Mutations at the interface of an antibody Fv with a pim-2-like kinase

The target was serine/threonine-protein kinase pim-2-like from Scleractinia, possibly a single domain of it: MTPFPGAKIYSAPEALTGNQTVKVDVYSFGVLLCEICIGKLPDPERRTQQVFMVTNRVIRALIRGCLHPDPTARPSMADIIRELEKGV

The starting antibody Fv, numbered sequentially along each chain, was: VH: QVQLVQSGAEVKKPGSSVKVSCKASGGTFSKDVISWVRQAPGQGLEWMGGIDIEYGKINYAQKFQGRVTITADESTSTAYMELSSLRSEDTAVYYCARHESLRAVSSGDAVLVMGIWGQGTTVTVSS VL: QSALTQPASVSASPGQSITISCTGTSSDDLEYDYVSWYQQHPGKAPKLLIFDDSERPSGVSHRFSGSKSGNTASLTISGLQAEDEADYYCASDPEAPRSVFGTGTKVTVL

Folding the sequences together gives this model.
Amino acid sequence: MTPFPGAKIYSAPEALTGNQTVKVDVYSFGVLLCEICIGKLPDPERRTQQVFMVTNRVIRALIRGCLHPDPTARPSMADIIRELEKGV
Amino acid sequence: QVQLVQSGAEVKKPGSSVKVSCKASGGTFSKDVISWVRQAPGQGLEWMGGIDIEYGKINYAQKFQGRVTITADESTSTAYMELSSLRSEDTAVYYCARHESLRAVSSGDAVLVMGIWGQGTTVTVSS
Amino acid sequence: QSALTQPASVSASPGQSITISCTGTSSDDLEYDYVSWYQQHPGKAPKLLIFDDSERPSGVSHRFSGSKSGNTASLTISGLQAEDEADYYCASDPEAPRSVFGTGTKVTVL
Repeated sequence: MTPFPGAKIYSAPEALTGNQTVKVDVYSFGVLLCEICIGKLPDPERRTQQVFMVTNRVIRALIRGCLHPDPTARPSMADIIRELEKGV
Repeated sequence: QVQLVQSGAEVKKPGSSVKVSCKASGGTFSKDVISWVRQAPGQGLEWMGGIDIEYGKINYAQKFQGRVTITADESTSTAYMELSSLRSEDTAVYYCARHESLRAVSSGDAVLVMGIWGQGTTVTVSS
Repeated sequence: QSALTQPASVSASPGQSITISCTGTSSDDLEYDYVSWYQQHPGKAPKLLIFDDSERPSGVSHRFSGSKSGNTASLTISGLQAEDEADYYCASDPEAPRSVFGTGTKVTVL
């Protein structure tokens, strides 16, 4: 089942293990979102510079969180959806 | 180590233009983000504009839109700021600054800040 | 066009602590952006003191500390010394290369 904004998201206890896997995907999502916002191919050596080309402050803050080097500091998918709704 | 060296002091007449240079040494100029900041005598710091050299993105402060032109020459690793239609109120010290990516040790967060500054260029506009 | 708001001046005796406020605007809301602080002695270029709201660069004294709550950032100088007499500016850098400076605060050591 694909999560949607406003939809009920049902997580069994096993989703906590999958949350660690999702944290890797959260990083990749942040990279993709930045690429979409700035229209430039990702450059790992200039990550911070590219992130600060994003002009929407809510989306920029979300991308900064997604790209956090500590996976435990990255947002959950629920947090991501919530922040995306604010940036609209 | 990155260093920014600016052109020397200028004395100008009202109505003329000034072009200040900012030569970078050390590091990779083609990927630099450079800002221009001025300070009139006894006044605060005022951001004028900046350039992301790799992407050619230029922002100007609204106050200077139409009078300021910021460019970069990668072959000489030099950024330029030209201010036209000078008035006595444009008398100031003009700085260039390079934005650095700095990582906070406590949080792991990374930001861009003006960490490296040129020595400043005094421009005097006589009325 | 708006600058971040700082008090014009603050003074205290050696050994005391001072706090300088920096308040954003609706267009430069500090909640979503990080704040940096710069120290400037007369005739010198500004020097970075604090970045990312509270982080000190290498070589900056632990007497300088920064914080942010909502739309207000603060710089605290503890154990005030004569060499701390300078102008202090906050700045926000919402997206590169755009930057917004505060109005500046003159610190006087009595």

All structures and binding outcomes described here were computed, not measured.

The first trial, heavy-chain T28E+Y55F+A110L, was predicted to weaken binding greatly. In the starting design, heavy-chain Y55 lay against target K40 and M53 and hydrogen-bonded to Q50, heavy-chain A110 rested on target T48, and heavy-chain T28 had no stable contact. The variant could not be placed reliably, so the missing hydroxyl and the larger leucine were only possible causes. The starting design remained the reference, the best so far and the basis of the next trial.

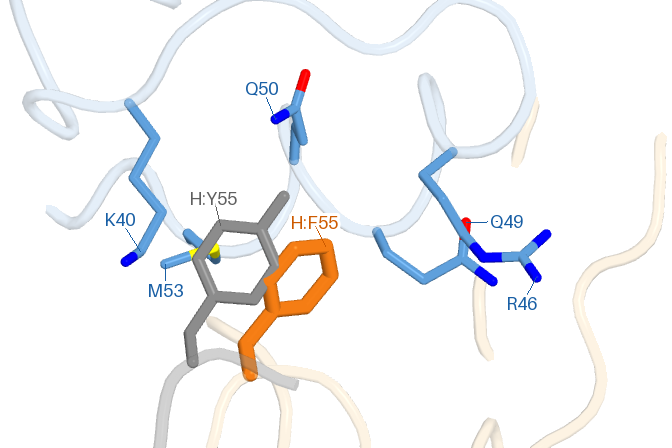
Heavy-chain Y55F near target K40, Q50 and M53, with the old side chain in gray, the new one in orange and target residues in blue. Here and below, any dashes link polar atoms that lie close in one sampled model; some don't hold up in repeat predictions, and the text doesn't count them.

Computed binding also went down sharply with heavy-chain V111F+L112Y and light-chain A96P. All three original residues touched target F52, and light-chain A96 shared a backbone hydrogen bond with it. No dependable complex emerged, but two added rings may have crowded the site, and proline both restricts the backbone and lacks an amide hydrogen to donate.

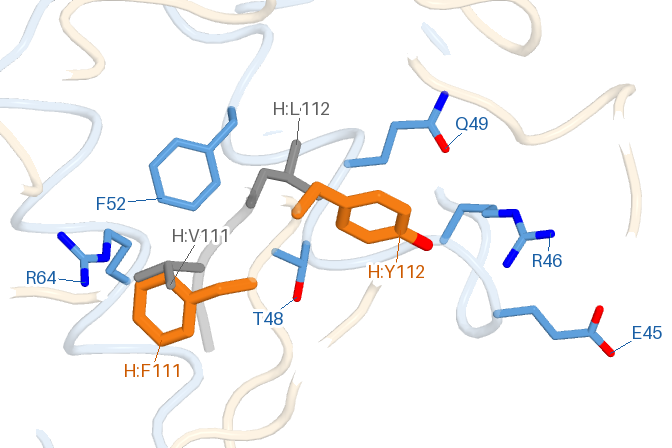
Heavy-chain V111F+L112Y, laid onto the reference pose, near target T48, Q49 and F52.

Light-chain D93K, in CDR-L3, made predicted binding stronger and entered the reference. The aspartate had only grazed target F52, and the lysine merely brushed F52 and R60, so local contacts explained little. Farther away, heavy-chain D52 gained a salt bridge to target R46, and the charge of heavy-chain K31 no longer sat close to that arginine, suggesting an indirect benefit.

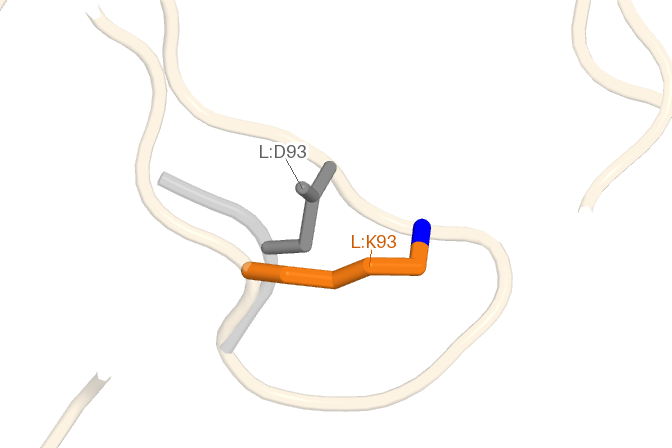
Light-chain D93K, with no target residue near enough to be drawn.

Heavy-chain D52G+L112I with light-chain E95D lowered computed binding and was set aside. The glycine gave up the salt bridge to target R46, and the shorter aspartate scarcely reached target T55, whereas the isoleucine still met target T48, Q49 and F52. Hydrogen bonds to target T48 and R60 disappeared elsewhere, leaving several plausible causes.

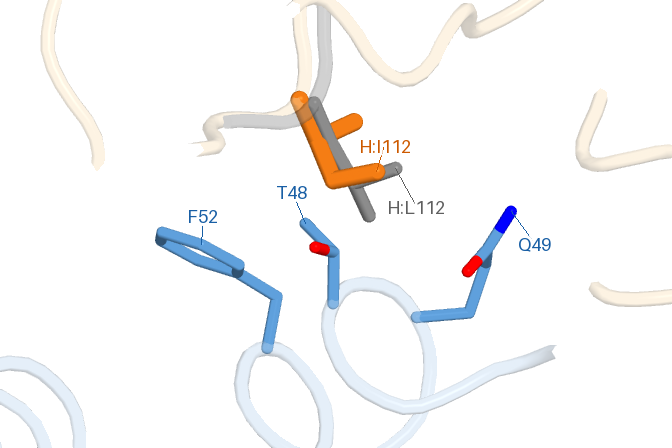
Heavy-chain L112I beside target T48, Q49 and F52.

On its own, light-chain E95N was predicted to weaken binding, and the reference stood. The glutamate had packed against target T55, while the asparagine only skimmed F52, V54, T55 and R60. New heavy-chain contacts with target Q49 and R46 apparently did not make up for the looser fit.

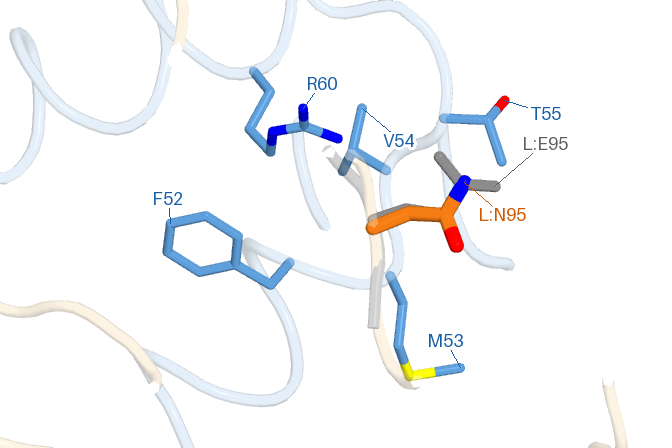
Light-chain E95N among target F52, V54, T55 and R60.

With heavy-chain K31R+H99Y+S101L, computed binding went up, and all three mutations were carried forward. The arginine lay against target R46 as the lysine had, although like charges now came close, and the tyrosine found no steady partner. The leucine gave up serine's hydrogen bond to target T48 but kept the packing, perhaps suiting the threonine's methyl group. Elsewhere, light-chain E95 gained a salt bridge to target R60 as heavy-chain D52 lost its own to R46. No single mutation could be credited.

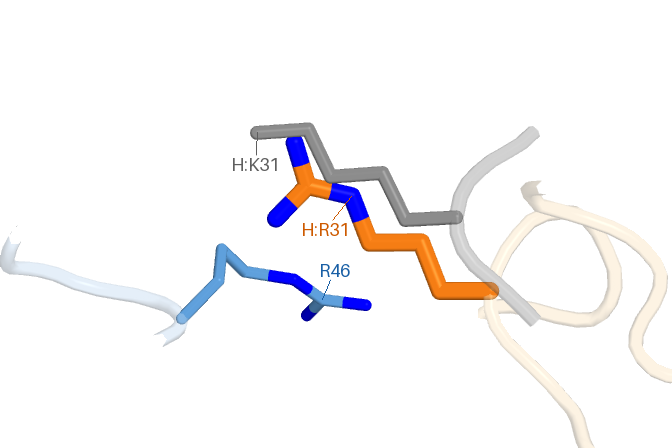
Heavy-chain K31R next to target R46.

Heavy-chain R31G+L112Y with light-chain Y34W gave weaker predicted binding than this new reference. The glycine lost contact with target R46. The tyrosine reached target Q49 as well as F52, and the tryptophan preserved contacts with target F52 and R64, but heavy-chain A110 came off target T48 and light-chain E95 lost its bridge to R60. The larger rings may have fitted at their neighbors' expense.

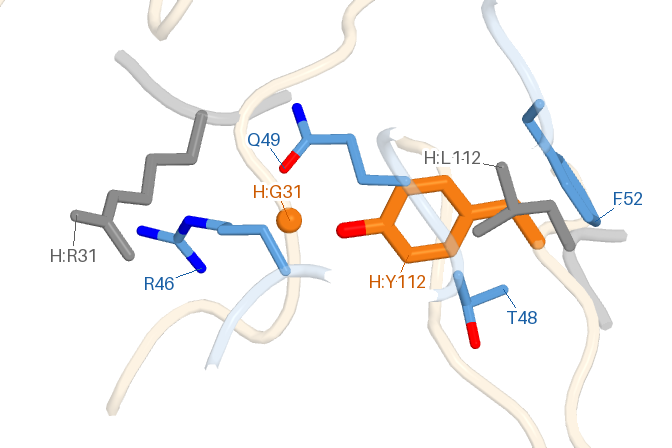
Heavy-chain R31G+L112Y with target R46, T48, Q49 and F52.

Heavy-chain R31E+V111D with light-chain P94V sent computed binding far down. The glutamate formed a salt bridge with target R46, and the valine's backbone hydrogen-bonded to target R60. However, target R64 lost its bridges to heavy-chain D109 and light-chain D52, and light-chain Y34 left target F52. Heavy-chain V111 had lain near R64, so an aspartate there may have disturbed the surrounding acids, outweighing the new charge pair.

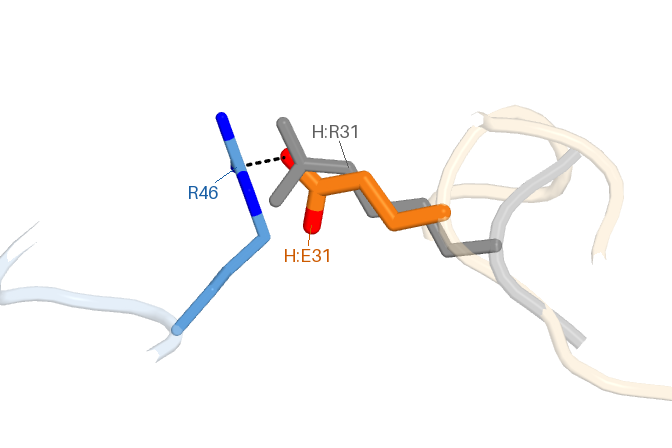
Heavy-chain R31E next to target R46.

Light-chain Y34E+P94D was predicted to strengthen binding and became the reference. The tyrosine had leaned on target F52 and R64, whereas the glutamate formed a salt bridge with R64. The aspartate made a backbone hydrogen bond to target R60, which the proline had hardly touched. Heavy-chain Y99 now met target F52, and light-chain D29 paired with target R57, although light-chain E95 lost its hold on T55 and R60. Added negative charge plausibly suited this arginine-rich surface, but the two mutations were not tested apart.

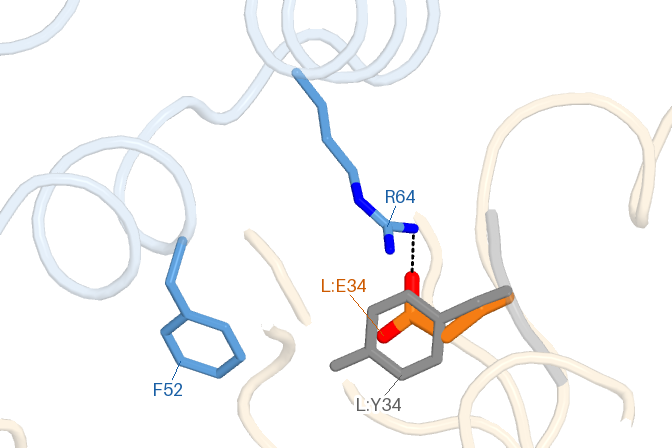
Light-chain Y34E beside target F52 and R64.

Predicted binding was far weaker after heavy-chain L112R alone. The leucine, in CDR-H3, had packed against target Q49 and F52, and the variant yielded no trustworthy arrangement of the complex. A long, charged side chain was probably a poor substitute for a compact nonpolar one beside the phenylalanine ring.

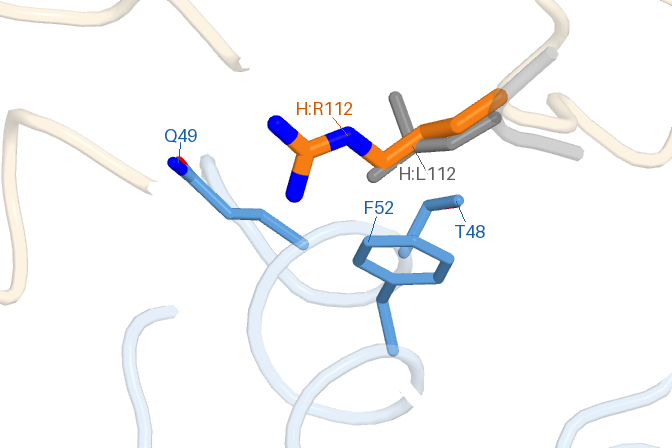
Heavy-chain L112R with target T48, Q49 and F52.

Heavy-chain L101Y with light-chain D52G also brought a large fall in computed binding. The tyrosine kept leucine's contact with target T48 and added Q49, but the glycine removed a salt bridge to target R64. Heavy-chain Y99, D109 and L112 lost their packing against target F52, P69 and Q49, respectively. The missing acid, displacement by the larger ring, or both could have been responsible.

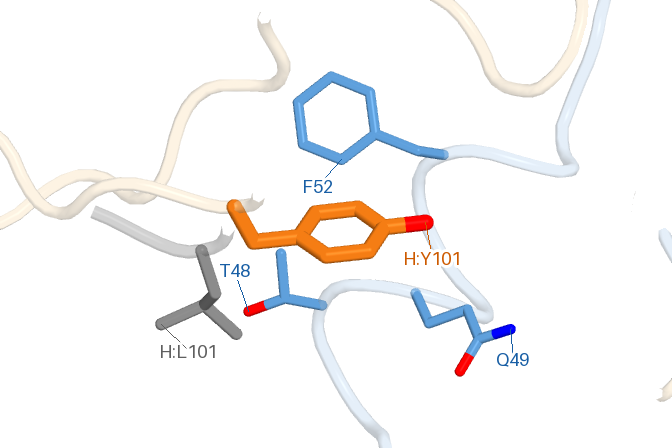
Heavy-chain L101Y near target T48, Q49 and F52.

Heavy-chain D52S with light-chain E95N+R98I raised computed binding and was adopted as the reference. The serine settled against target M53, which the aspartate had only grazed, and heavy-chain K57 engaged target M53 and T55. The asparagine lay along target R57 and hydrogen-bonded to its backbone, while light-chain position 98 had no lasting contact before or after. E95N had been unfavorable alone, but by now the glutamate had already lost its packing on T55, so replacing it may have cost less. The accompanying mutations could equally have supplied the gain.

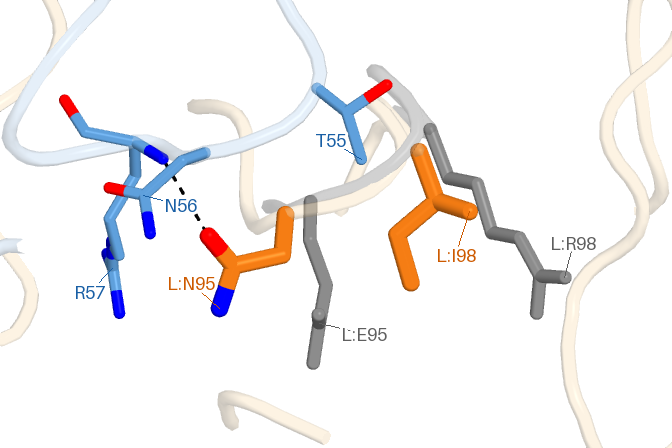
Light-chain E95N+R98I with target T55, N56 and R57.

Heavy-chain R31W with light-chain A96L left predicted binding essentially unchanged, and the reference was retained. The tryptophan covered target R46 without the arginine's like charge, and the leucine kept alanine's backbone hydrogen bonding to target T55 and added to it. Light-chain D33 also gained a salt bridge to target R57. The contacts did not explain why these changes brought no benefit.

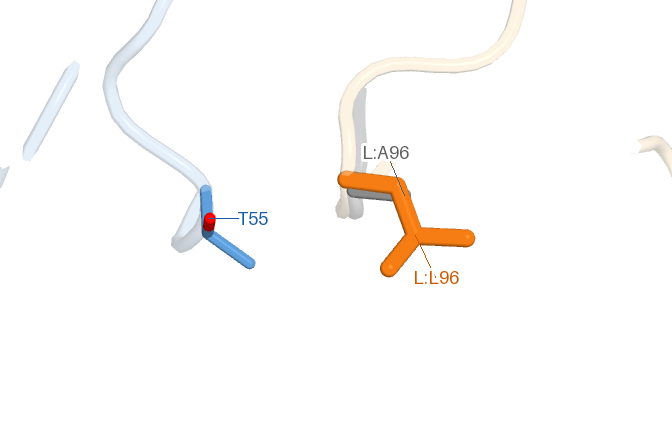
Light-chain A96L beside target T55.

Light-chain D94F+N95Y was predicted to weaken binding. The phenylalanine touched target R57 but lacked the aspartate's salt bridge to it and its backbone hydrogen bond to R60. The tyrosine lost the asparagine's bond to the R57 backbone, and heavy-chain K57 lost its hydrogen bonds to target M53 and T55. Aromatic bulk seemed a poor exchange for these polar contacts.

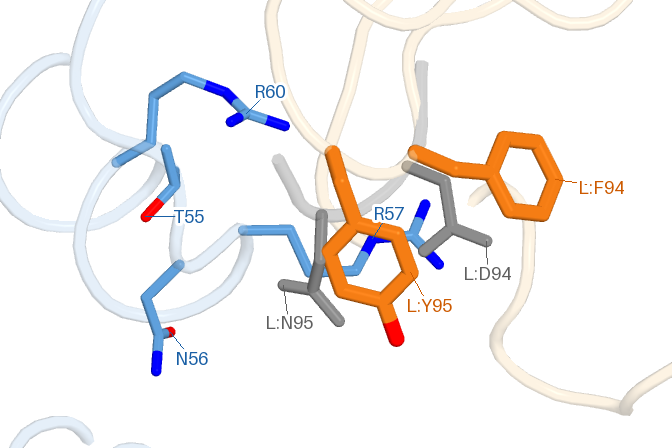
Light-chain D94F+N95Y near target T55, R57 and R60.

Computed binding dropped steeply with heavy-chain Y55R+Y99Q and light-chain K93I. In the reference, heavy-chain Y55 lay across target K40, Q49, Q50 and M53, while heavy-chain Y99 and light-chain K93 both touched target F52. The variant had no reliable bound structure, so lost aromatic packing and repulsion between the new arginine and target K40 remained conjectures.

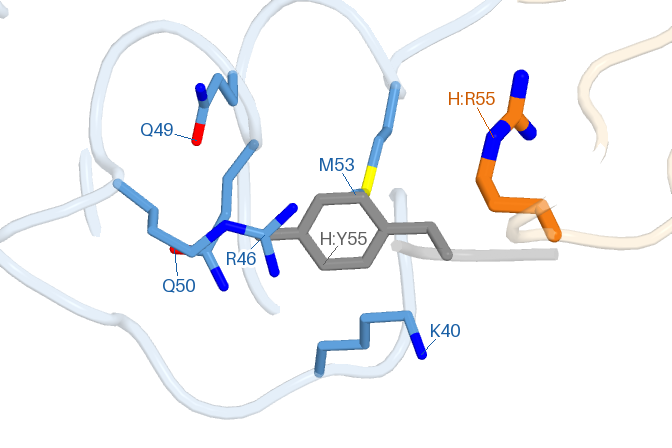
Heavy-chain Y55R among target K40, R46, Q49, Q50 and M53.

The best design overall came from the twelfth trial, with far stronger predicted binding than the starting Fv and a confidently modelled interface. It carried heavy-chain K31R+D52S+H99Y+S101L and light-chain Y34E+D93K+P94D+E95N+R98I: VH: QVQLVQSGAEVKKPGSSVKVSCKASGGTFSRDVISWVRQAPGQGLEWMGGISIEYGKINYAQKFQGRVTITADESTSTAYMELSSLRSEDTAVYYCARYELLRAVSSGDAVLVMGIWGQGTTVTVSS VL: QSALTQPASVSASPGQSITISCTGTSSDDLEYDEVSWYQQHPGKAPKLLIFDDSERPSGVSHRFSGSKSGNTASLTISGLQAEDEADYYCASKDNAPISVFGTGTKVTVL

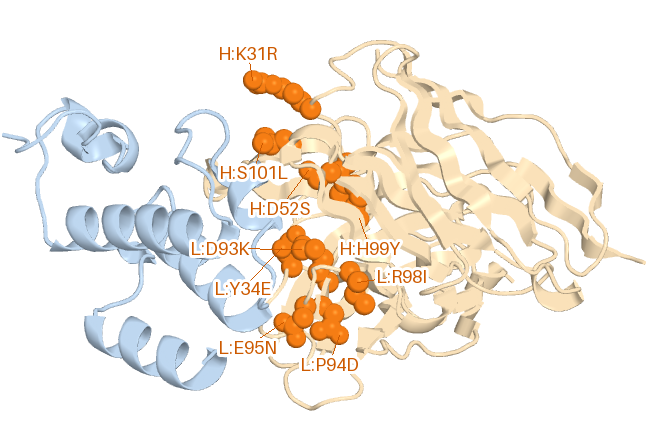
The whole final complex, with the target in pale blue, the binder in pale orange and side chains that differ from the start as orange spheres.

Taken together, the predictions favored an acidic light-chain surface facing the target's arginines. Light-chain D29 and D94 paired with target R57, light-chain D33 with target R60, and light-chain E34 and D52, joined by heavy-chain D109, with target R64. Placement appeared to matter more than net charge, since lysine was preferred to aspartate at light-chain position 93, the only gain traced to a single mutation. Light-chain N95 and A96 added hydrogen bonds to the target backbone, although the asparagine's value appeared to depend on its surroundings.

Around target T48, Q49, F52 and M53, the predictions favored mostly nonpolar and aromatic heavy-chain residues: L101 and A110 against T48, V33, Y99 and L112 against F52, and Y55 with the small S52 against M53. Heavy-chain position 31 accepted arginine or tryptophan against target R46. The clearest change to avoid was a positive charge at heavy-chain position 112. Combined mutations also argued, less directly, against enlarging heavy-chain residues 110 to 112, replacing heavy-chain Y55, putting aromatic rings at light-chain positions 94 and 95, or giving up the salt bridges to target R64.